User: The target is a bacteriocin immunity protein from Lactobacillus.

Target sequence: MSEKKLSNDSLAFKNELEELASKQEVLDNKKLTELFDQAIDRITNNESIQSVASNLYHQLQANFSENDLPSYLVSFQLEIAKYAQVASSGITMGIFKK

Starting minibinder: SSLAEAIARERAFREALKIINRKIREQKRIIREAEREGYSPEVIRYLKSVLQKYYMYRRIVRKHRKEPILLKIIEPIKELFEILDPNVRAALS

Backbone model:
């Protein structure tokens, strides 16, 4: 058994990222594609869910408002916001900057 | 079933708005008290940023009132309220 096998939780998160990345609104947006591809790569390389999700949350916050995203991405961003709250900058809870 | 889903969704919407509106009122009160007590501008800015998040959550919930995804929006917002409360209290310590 390879010691580099992803945990069940990391596999589930990776599968969720891949499902979202396959959606048309992501495929049609170069920045969203880049962000999801980077997150998938980091999970695949055994970076923790918390590190990957926190970074993705901040990148989405920096690049998009709630009006720029389809509802399933708004829901996803709200779900991963908790990973950003454990970091020292967890005071910022907003999904959207405007 | 479809009617039952719509009824459940509307009940969840009303409950979520009640909770969010209560959080907004409480946060406004906290900000007023912190200003009166002379807390630093950094603390006041943080408290106001929390209020802005609550306004954003209310906008998102209202926008998706009729959509099947509403429950997947409400659930994490409720969780985030629990996470935010300790940070608000810590800022005032």
């Amino acid at each position: 058994m390879s010691e580099k096998k992803l945990s069940n939780d990391s596999l589930a998160f990776k599968n969720e990222l891949e499902e979202l990345a396959s959606k048309q609104e992501v495929l049609d947006n170069k920045k969203l594609t880049e962000l999801f591809d980077q997150a998938i790569d980091r999970i695949t390389n055994n970076e923790s869910i918390q590190s990957v999700a926190s970074n993705l949350y901040h990148q989405l916050q920096a690049n998009f408002s709630e009006n720029d995203l389809p509802s399933y991405l708004v829901s996803f961003q709200l779900e991963i916001a908790k990973y950003a709250q454990v970091a020292s900058s967890g005071i910022t809870m907003g999904i959207f900057k405007k | 079933s479809s009617l039952a889903e719509a009824i459940a969704r509307e009940r969840a919407f009303r409950e979520a708005l009640k909770i969010i509106n209560r959080k907004i009122r409480e946060q406004k009160r906290i900000i007023r008290e912190a200003e009166r007590e002379g807390y630093s501008p950094e603390v006041i800015r943080y408290l106001k940023s929390v209020l802005q998040k609550y306004y954003m959550y209310r906008r998102i919930v209202r926008k998706h009132r009729k959509e099947p995804i509403l429950l997947k929006i409400i659930e994490p917002i409720k969780e985030l309220f629990e996470i935010l409360d300790p940070n608000v209290r810590a800022a005032l310590s």

All structures and binding outcomes here are computed predictions, and none comes from an experiment.

For the first step, should E79T in the binder be considered a gain-of-binding variant?

Model: Yes, it is predicted to gain binding, and it becomes the current lead. E79, in the binder's third helix, forms a salt bridge with target K82, whereas threonine makes no steady contact. Elsewhere, binder V43 and A91 now pack against target F96. That nonpolar packing may outweigh the lost bridge, though the contacts don't show why it appears.

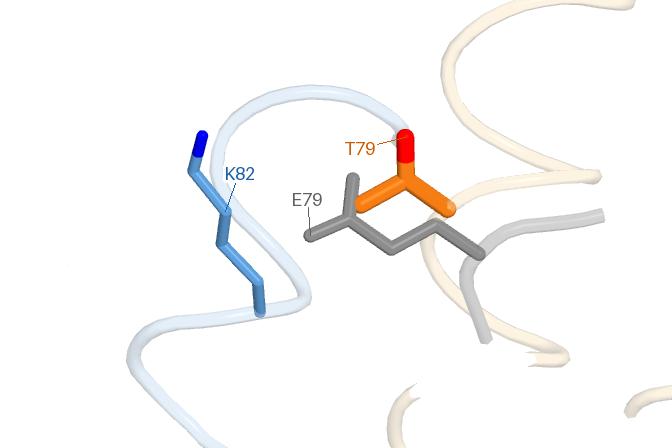
E79T beside target K82, with the old side chain in gray, the new one in orange and the target's residues in blue. Dashes in these pictures mark polar contacts in a single prediction; a bond that most other predictions lack is treated as absent in the text.

User: What are I73L, A91M and S93Q together likely to do to binding?

Model: Likely nothing, so the lead stays. In helix 3, L73 adds target V74 and L78 to isoleucine's contact with S75. M91 trades target F96 for I91, and binder position 93 makes no steady contact either way. Binder Y39 also leaves target K98. The gains and losses may simply cancel.

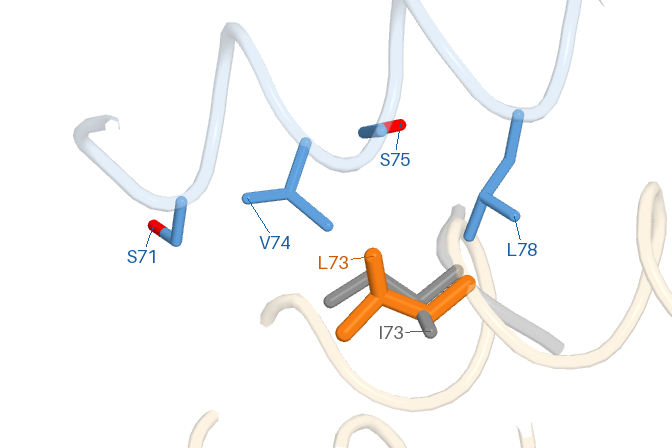
I73L with target S71, V74, S75 and L78.

User: Does L80K make this a weaker binder?

Model: Yes, it is predicted to be far weaker. L80, in helix 3, packs against target A81 and K82, and with lysine there the binder has no reliable placement. The site probably needs a nonpolar side chain, and a positive charge next to target K82 would suit it especially poorly.

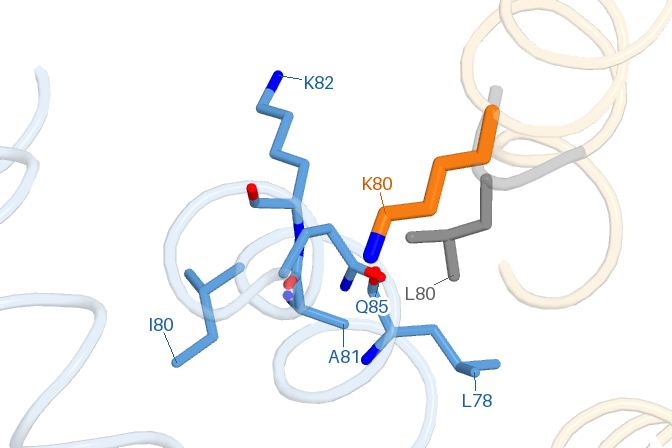
L80K, overlaid on the earlier design's pose, with target L78, I80, A81, K82 and Q85.

User: Does the variant with E42N, V43I and I69F bind less or more avidly than the current lead?

Model: Much less avidly, the prediction says. In helix 2, position 42 has no steady contact before or after, and I43 loses valine's packing on target F96. In helix 3, F69 keeps target S71 but exchanges Y72 for V74 and S75. The binder shifts: its I73 gains target L78, but its H64 leaves S71, its P76 leaves target E79, and its K72 loses a backbone hydrogen bond to S75. Extra bulk may displace the helices, but no one substitution can be blamed.

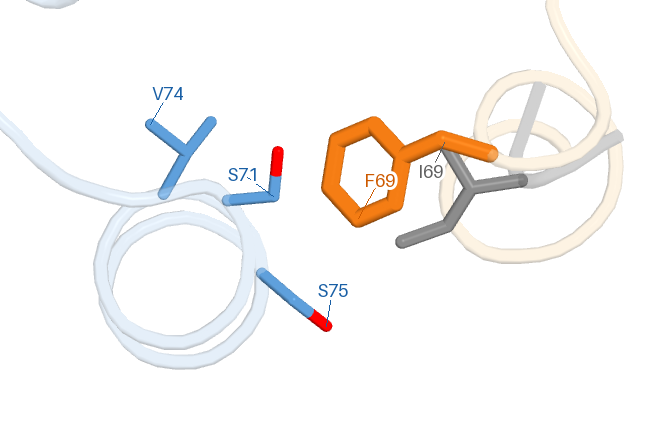
I69F with target S71, V74 and S75, the old binder overlaid on the new pose.

User: What's the verdict on E42W, V43Y and K63Y?

Model: Unfavourable, with much weaker predicted binding and no dependable pose. All lie in helix 2. In the lead, E42 has no steady partner, V43 packs on target F96, and K63 hydrogen-bonds to target N67. The large rings could crowd the F96 region, or the lysine's bond could be missed.

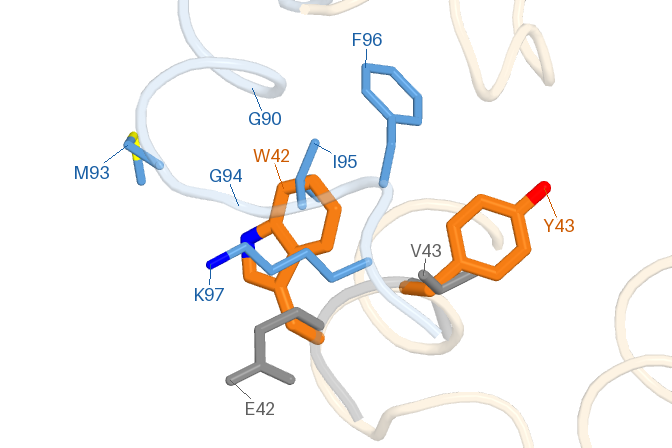
V43Y and E42W, overlaid on the earlier design's pose, with target G90, M93, G94, I95, F96 and K97.

User: Should R59T be considered a gain-of-binding variant?

Model: No, it is predicted to lose a great deal of binding. R59 reaches from helix 2 to form a salt bridge with target E66. Threonine is short and uncharged, and the variant finds no convincing position on the target. This suggests that the charge pair helps anchor the binder.

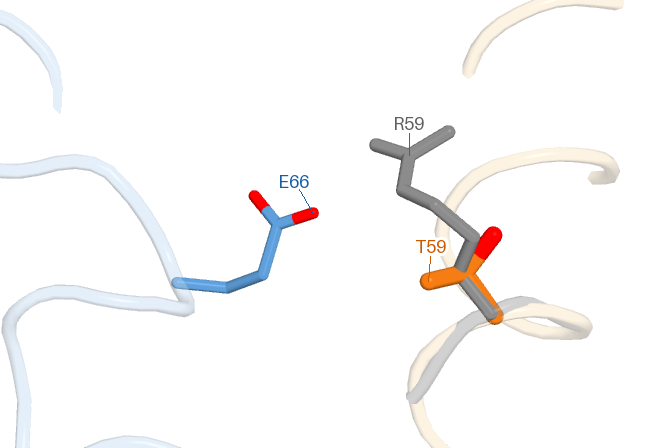
R59T, overlaid on the earlier design's pose, with target E66.

User: What are E42S, I77Q and L80S likely to do to binding?

Model: Likely diminish it sharply, leaving the binding mode uncertain. Binder E42 has no steady contact to lose, but I77 packs on target L78, and L80 on A81 and K82. Making both polar plausibly strips helix 3 of much of its hydrophobic grip, although their separate effects are unknown.

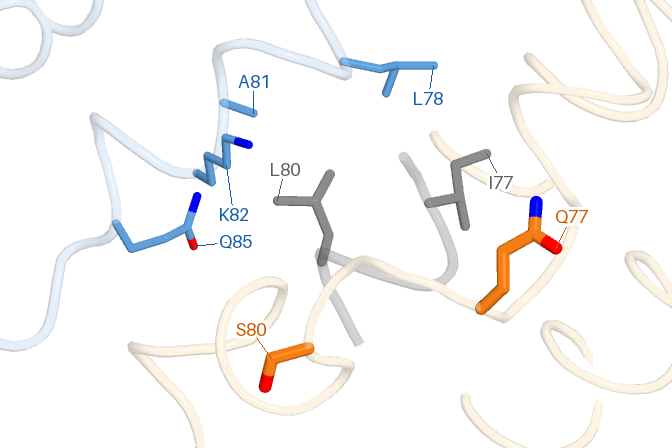
L80S and I77Q, overlaid on the earlier design's pose, with target L78, A81, K82 and Q85.

User: Do Y46S, I69Y and I83M make this a weaker binder?

Model: Yes, much weaker in the prediction. Y46, in helix 2, packs on target F96, while serine only grazes target I91. Y69 adds target S75 to S71 and Y72, and M83, in helix 3, keeps K82 but drops Q85. The binder repositions, its E37 gaining a salt bridge to target K98 and its A91 leaving F96. Uncovering F96 is a plausible cost, though the substitutions can't be separated.

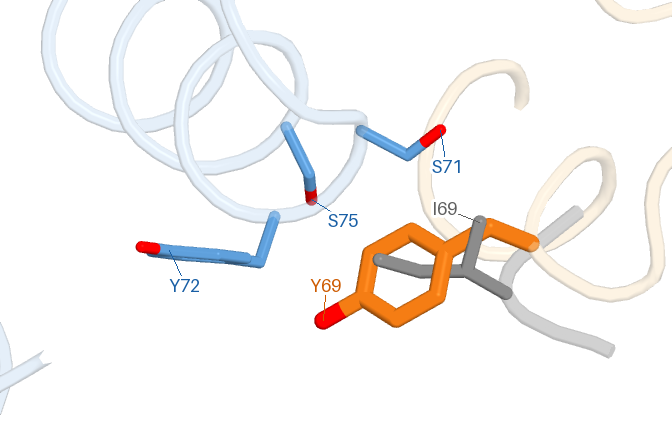
I69Y with target S71, Y72 and S75.

User: Does the L80V variant bind less or more avidly than the current lead?

Model: It is expected to bind far less avidly. Valine still meets target A81 but no longer reaches K82. Binder T79 picks up K82 and I73 picks up target L78, while I69 loses target Y72. Being nonpolar is apparently not enough at position 80. Leucine's extra length probably matters, and valine, branched close to the backbone, is also less suited to a helix.

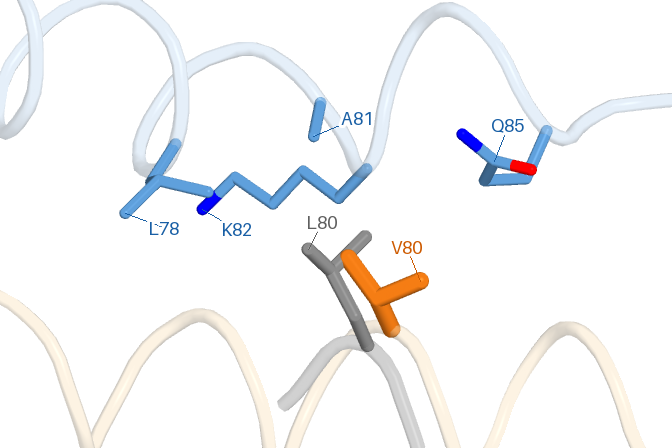
L80V with target L78, A81, K82 and Q85.

User: What's the verdict on E67Y?

Model: Neutral. Predicted binding is about unchanged, and the lead stays. Position 67 lies in the loop between the binder's second and third helices, and either residue only brushes target S71. Binder H64 gains a hydrogen bond to S71, while Y39 loses target K98. So peripheral a position seems to tolerate quite different chemistry.

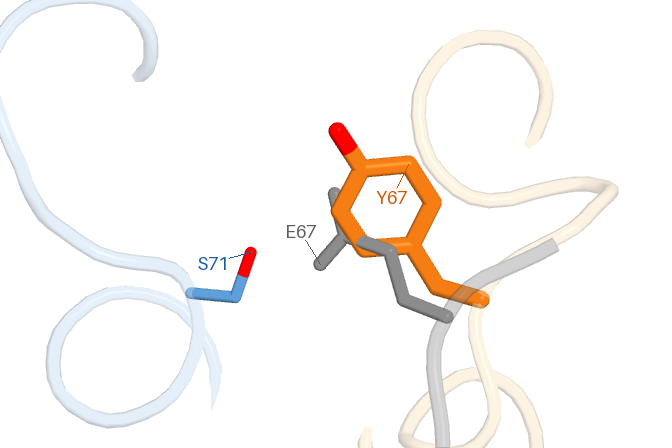
E67Y with target S71.

User: Should Y46K, I69L and A91N together be considered a gain-of-binding variant?

Model: No, the predicted loss is large, and no trustworthy pose emerges. In the lead, Y46 and A91 both pack on target F96, and I69 on S71 and Y72. A charged lysine and a polar asparagine are probably poor partners for a phenyl ring, though the reshaped side chain at 69 may also contribute.

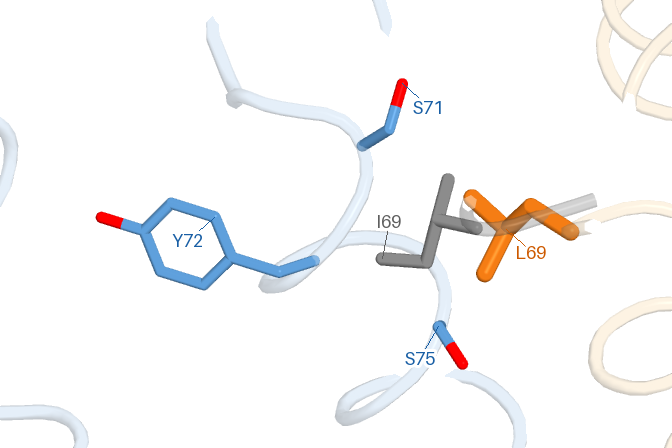
I69L with target S71, Y72 and S75.

User: What are I73M, L84F and N87V likely to do to binding?

Model: Likely enhance it, and this variant becomes the current lead. All sit in helix 3. Where I73 packs on target S75, the long, flexible methionine also reaches S71, V74 and L78. F84 rests against target Q85, which leucine hardly touches. Position 87 trades faint contact with target Q85 and A87 for faint contact with S89.

Binder Y39 loses target K98, L80 loses K82, and K72 loses its backbone hydrogen bond to S75. Fuller packing at 73 and 84 may more than compensate, but the credit belongs to the set.

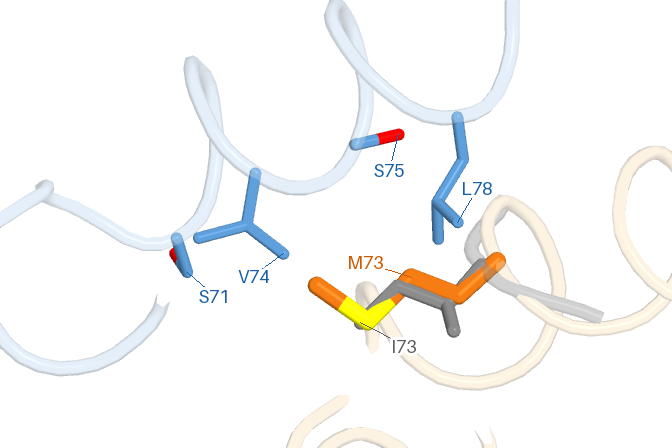
I73M with target S71, V74, S75 and L78.

User: Do I60T, I69L and A91G make this a weaker binder?

Model: Yes, predicted binding falls steeply. I60, in helix 2, packs on target E66, V74 and L78, whereas threonine meets S71 and V74. L69 keeps S71 but loses Y72 and S75, and G91 has no side chain to offer target F96. The pose moves, with binder K53 hydrogen-bonding to target Y57 and Q61, but the R59 bridge to E66 breaks and M73 leaves S71 and V74. The new polar bonds seem a poor exchange for the bridge and packing.

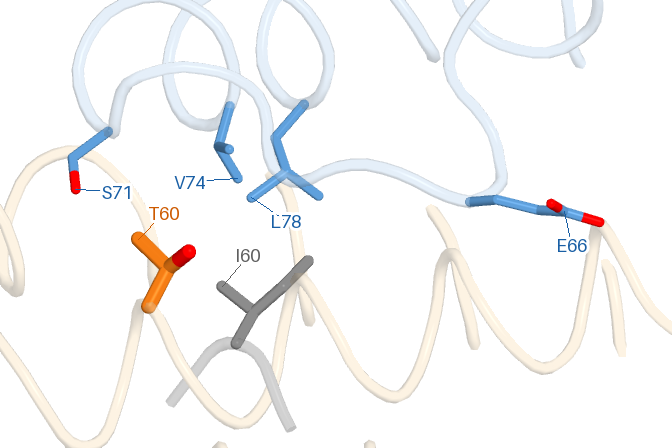
I60T with target E66, S71, V74 and L78.

User: Does the variant with M56L, H64R and M73L bind less or more avidly than the current lead?

Model: Far less avidly by prediction, with no well-defined placement. In the lead, helix 2 has M56 skimming target Q61 and E66, and H64 packed on S71, while M73 spans S71, V74, S75 and L78. Leucine at 73 is tolerated in an earlier combination, so the long, charged arginine at 64 is a reasonable suspect, but the contacts can't settle it.

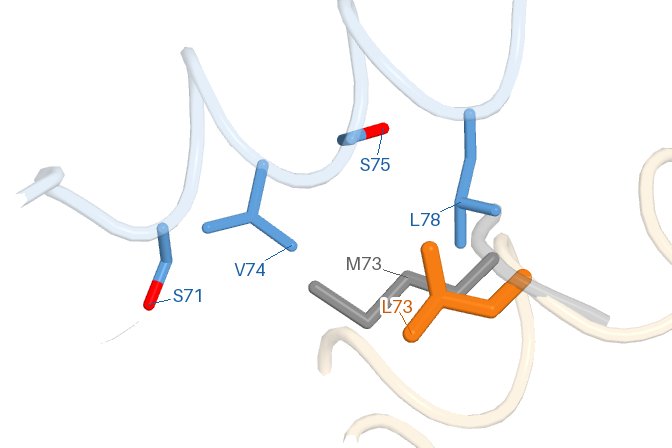
M73L with target S71, V74, S75 and L78.

User: What's the verdict on R59M?

Model: Unfavourable, with weaker predicted binding. The salt bridge to target E66 gives way to a glancing contact, although binder M56 now packs on E66. Methionine has much of arginine's length without its charge. Since threonine also loses here, the positive charge is probably what E66 rewards.

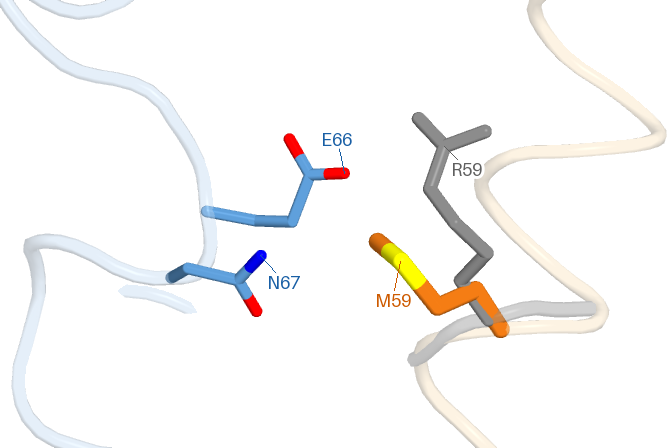
R59M with target E66 and N67.

User: Should P76H, T79E and P86R together be considered a gain-of-binding variant?

Model: Yes, a gain is predicted, and this becomes the current lead. H76 packs on target L78 and E79, as proline does. Glutamate returns to binder position 79 and restores the salt bridge with target K82, and position 86 has no steady contact before or after. Binder L80 regains K82, and E67 hydrogen-bonds to target S71.

Removing prolines may let helix 3 form more regularly. The bridge alone is a doubtful explanation, because giving it up is favourable in the first step.

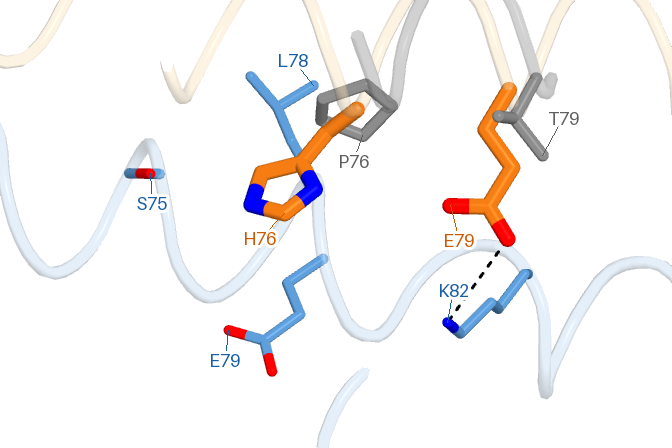
P76H and T79E with target S75, L78, E79 and K82.

User: What's V87N likely to do to binding?

Model: Likely nothing, so the lead keeps valine. Binder V87 has no steady partner, while asparagine hydrogen-bonds to target S89, and binder Y39 regains target K98. A hydrogen bond at the edge of the interface may gain little over one with water.

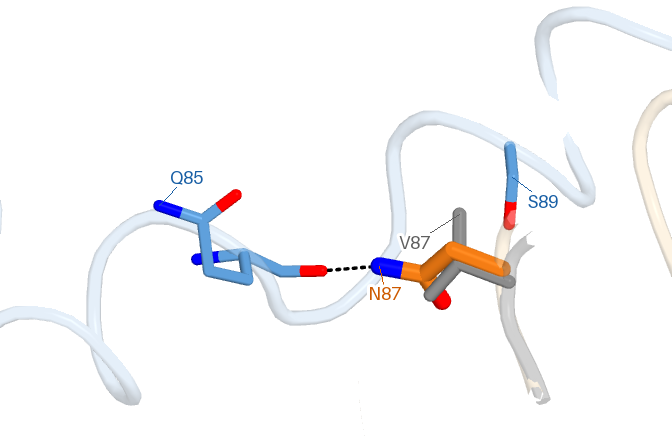
V87N with target Q85 and S89.

User: Do S49G, H76L and A91V make this a weaker binder?

Model: No, predicted binding is about the same, and the lead stays. Position 49, in helix 2, has no steady contact either way. L76 packs on target L78 and E79 like histidine, and V91 adds target T92 to F96. Binder K53 hydrogen-bonds to target Y57, and K63 to the backbone of N67. Against that, binder I69 loses Y72, and binder E79 and L80 both lose K82, so the changes appear to balance.

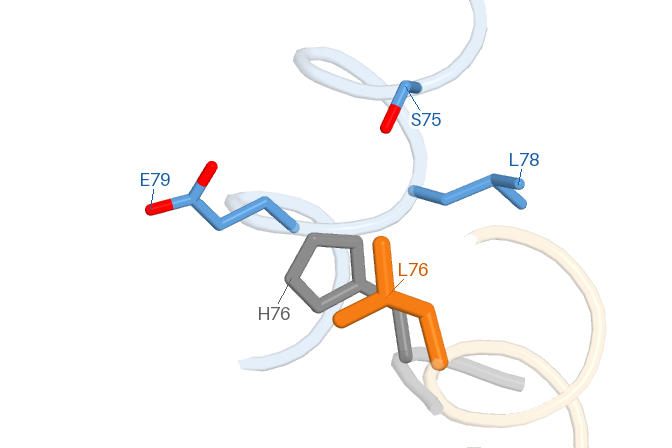
H76L with target S75, L78 and E79.

User: Which design is best overall, and what does this target want from a binder?

Model: The best carries I73M, P76H, L84F, P86R and N87V, with position 79 back to its original glutamate. It is predicted to bind far better than the start, with a confidently modelled interface.

Final sequence: SSLAEAIARERAFREALKIINRKIREQKRIIREAEREGYSPEVIRYLKSVLQKYYMYRRIVRKHRKEPILLKMIEHIKELFEIFDRVVRAALS

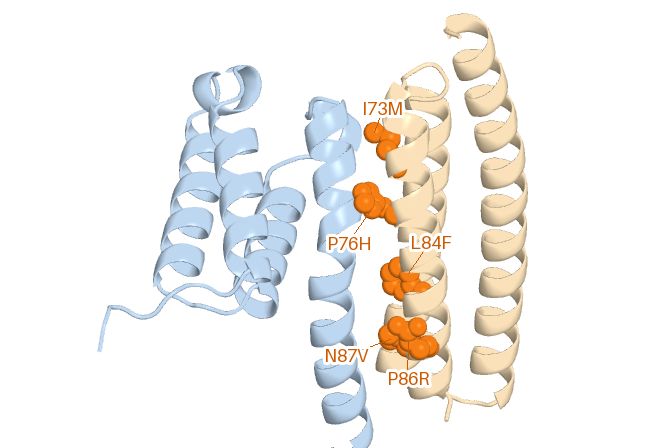
The final complex, with the target in pale blue, the binder in pale orange and the side chains that differ from the start as orange spheres.

The predictions favor a nonpolar face around target V74, L78 and A81, supplied by binder Y57, I60, M73, I77 and L80. Leucine at 80 and arginine at 59, opposite target E66, have the clearest support, since substituting either alone lowers predicted binding. Binder I83 and F84 extend the packing to target Q85, H64 and I69 cover S71, and compact nonpolar V43 and A91 meet F96.

The predictions also favor helix 3 without prolines at 76 and 86, though only as part of a combined change. Binder positions 67 and 87 look tolerant, and the bridge from binder E79 to target K82 looks optional.

The clearest things to avoid are a charged or shorter side chain at 80 and an uncharged one at 59. On weaker evidence from combined substitutions, the predictions also disfavor replacing I69, making 60 or 77 polar, and putting polar residues or added bulky rings against target F96.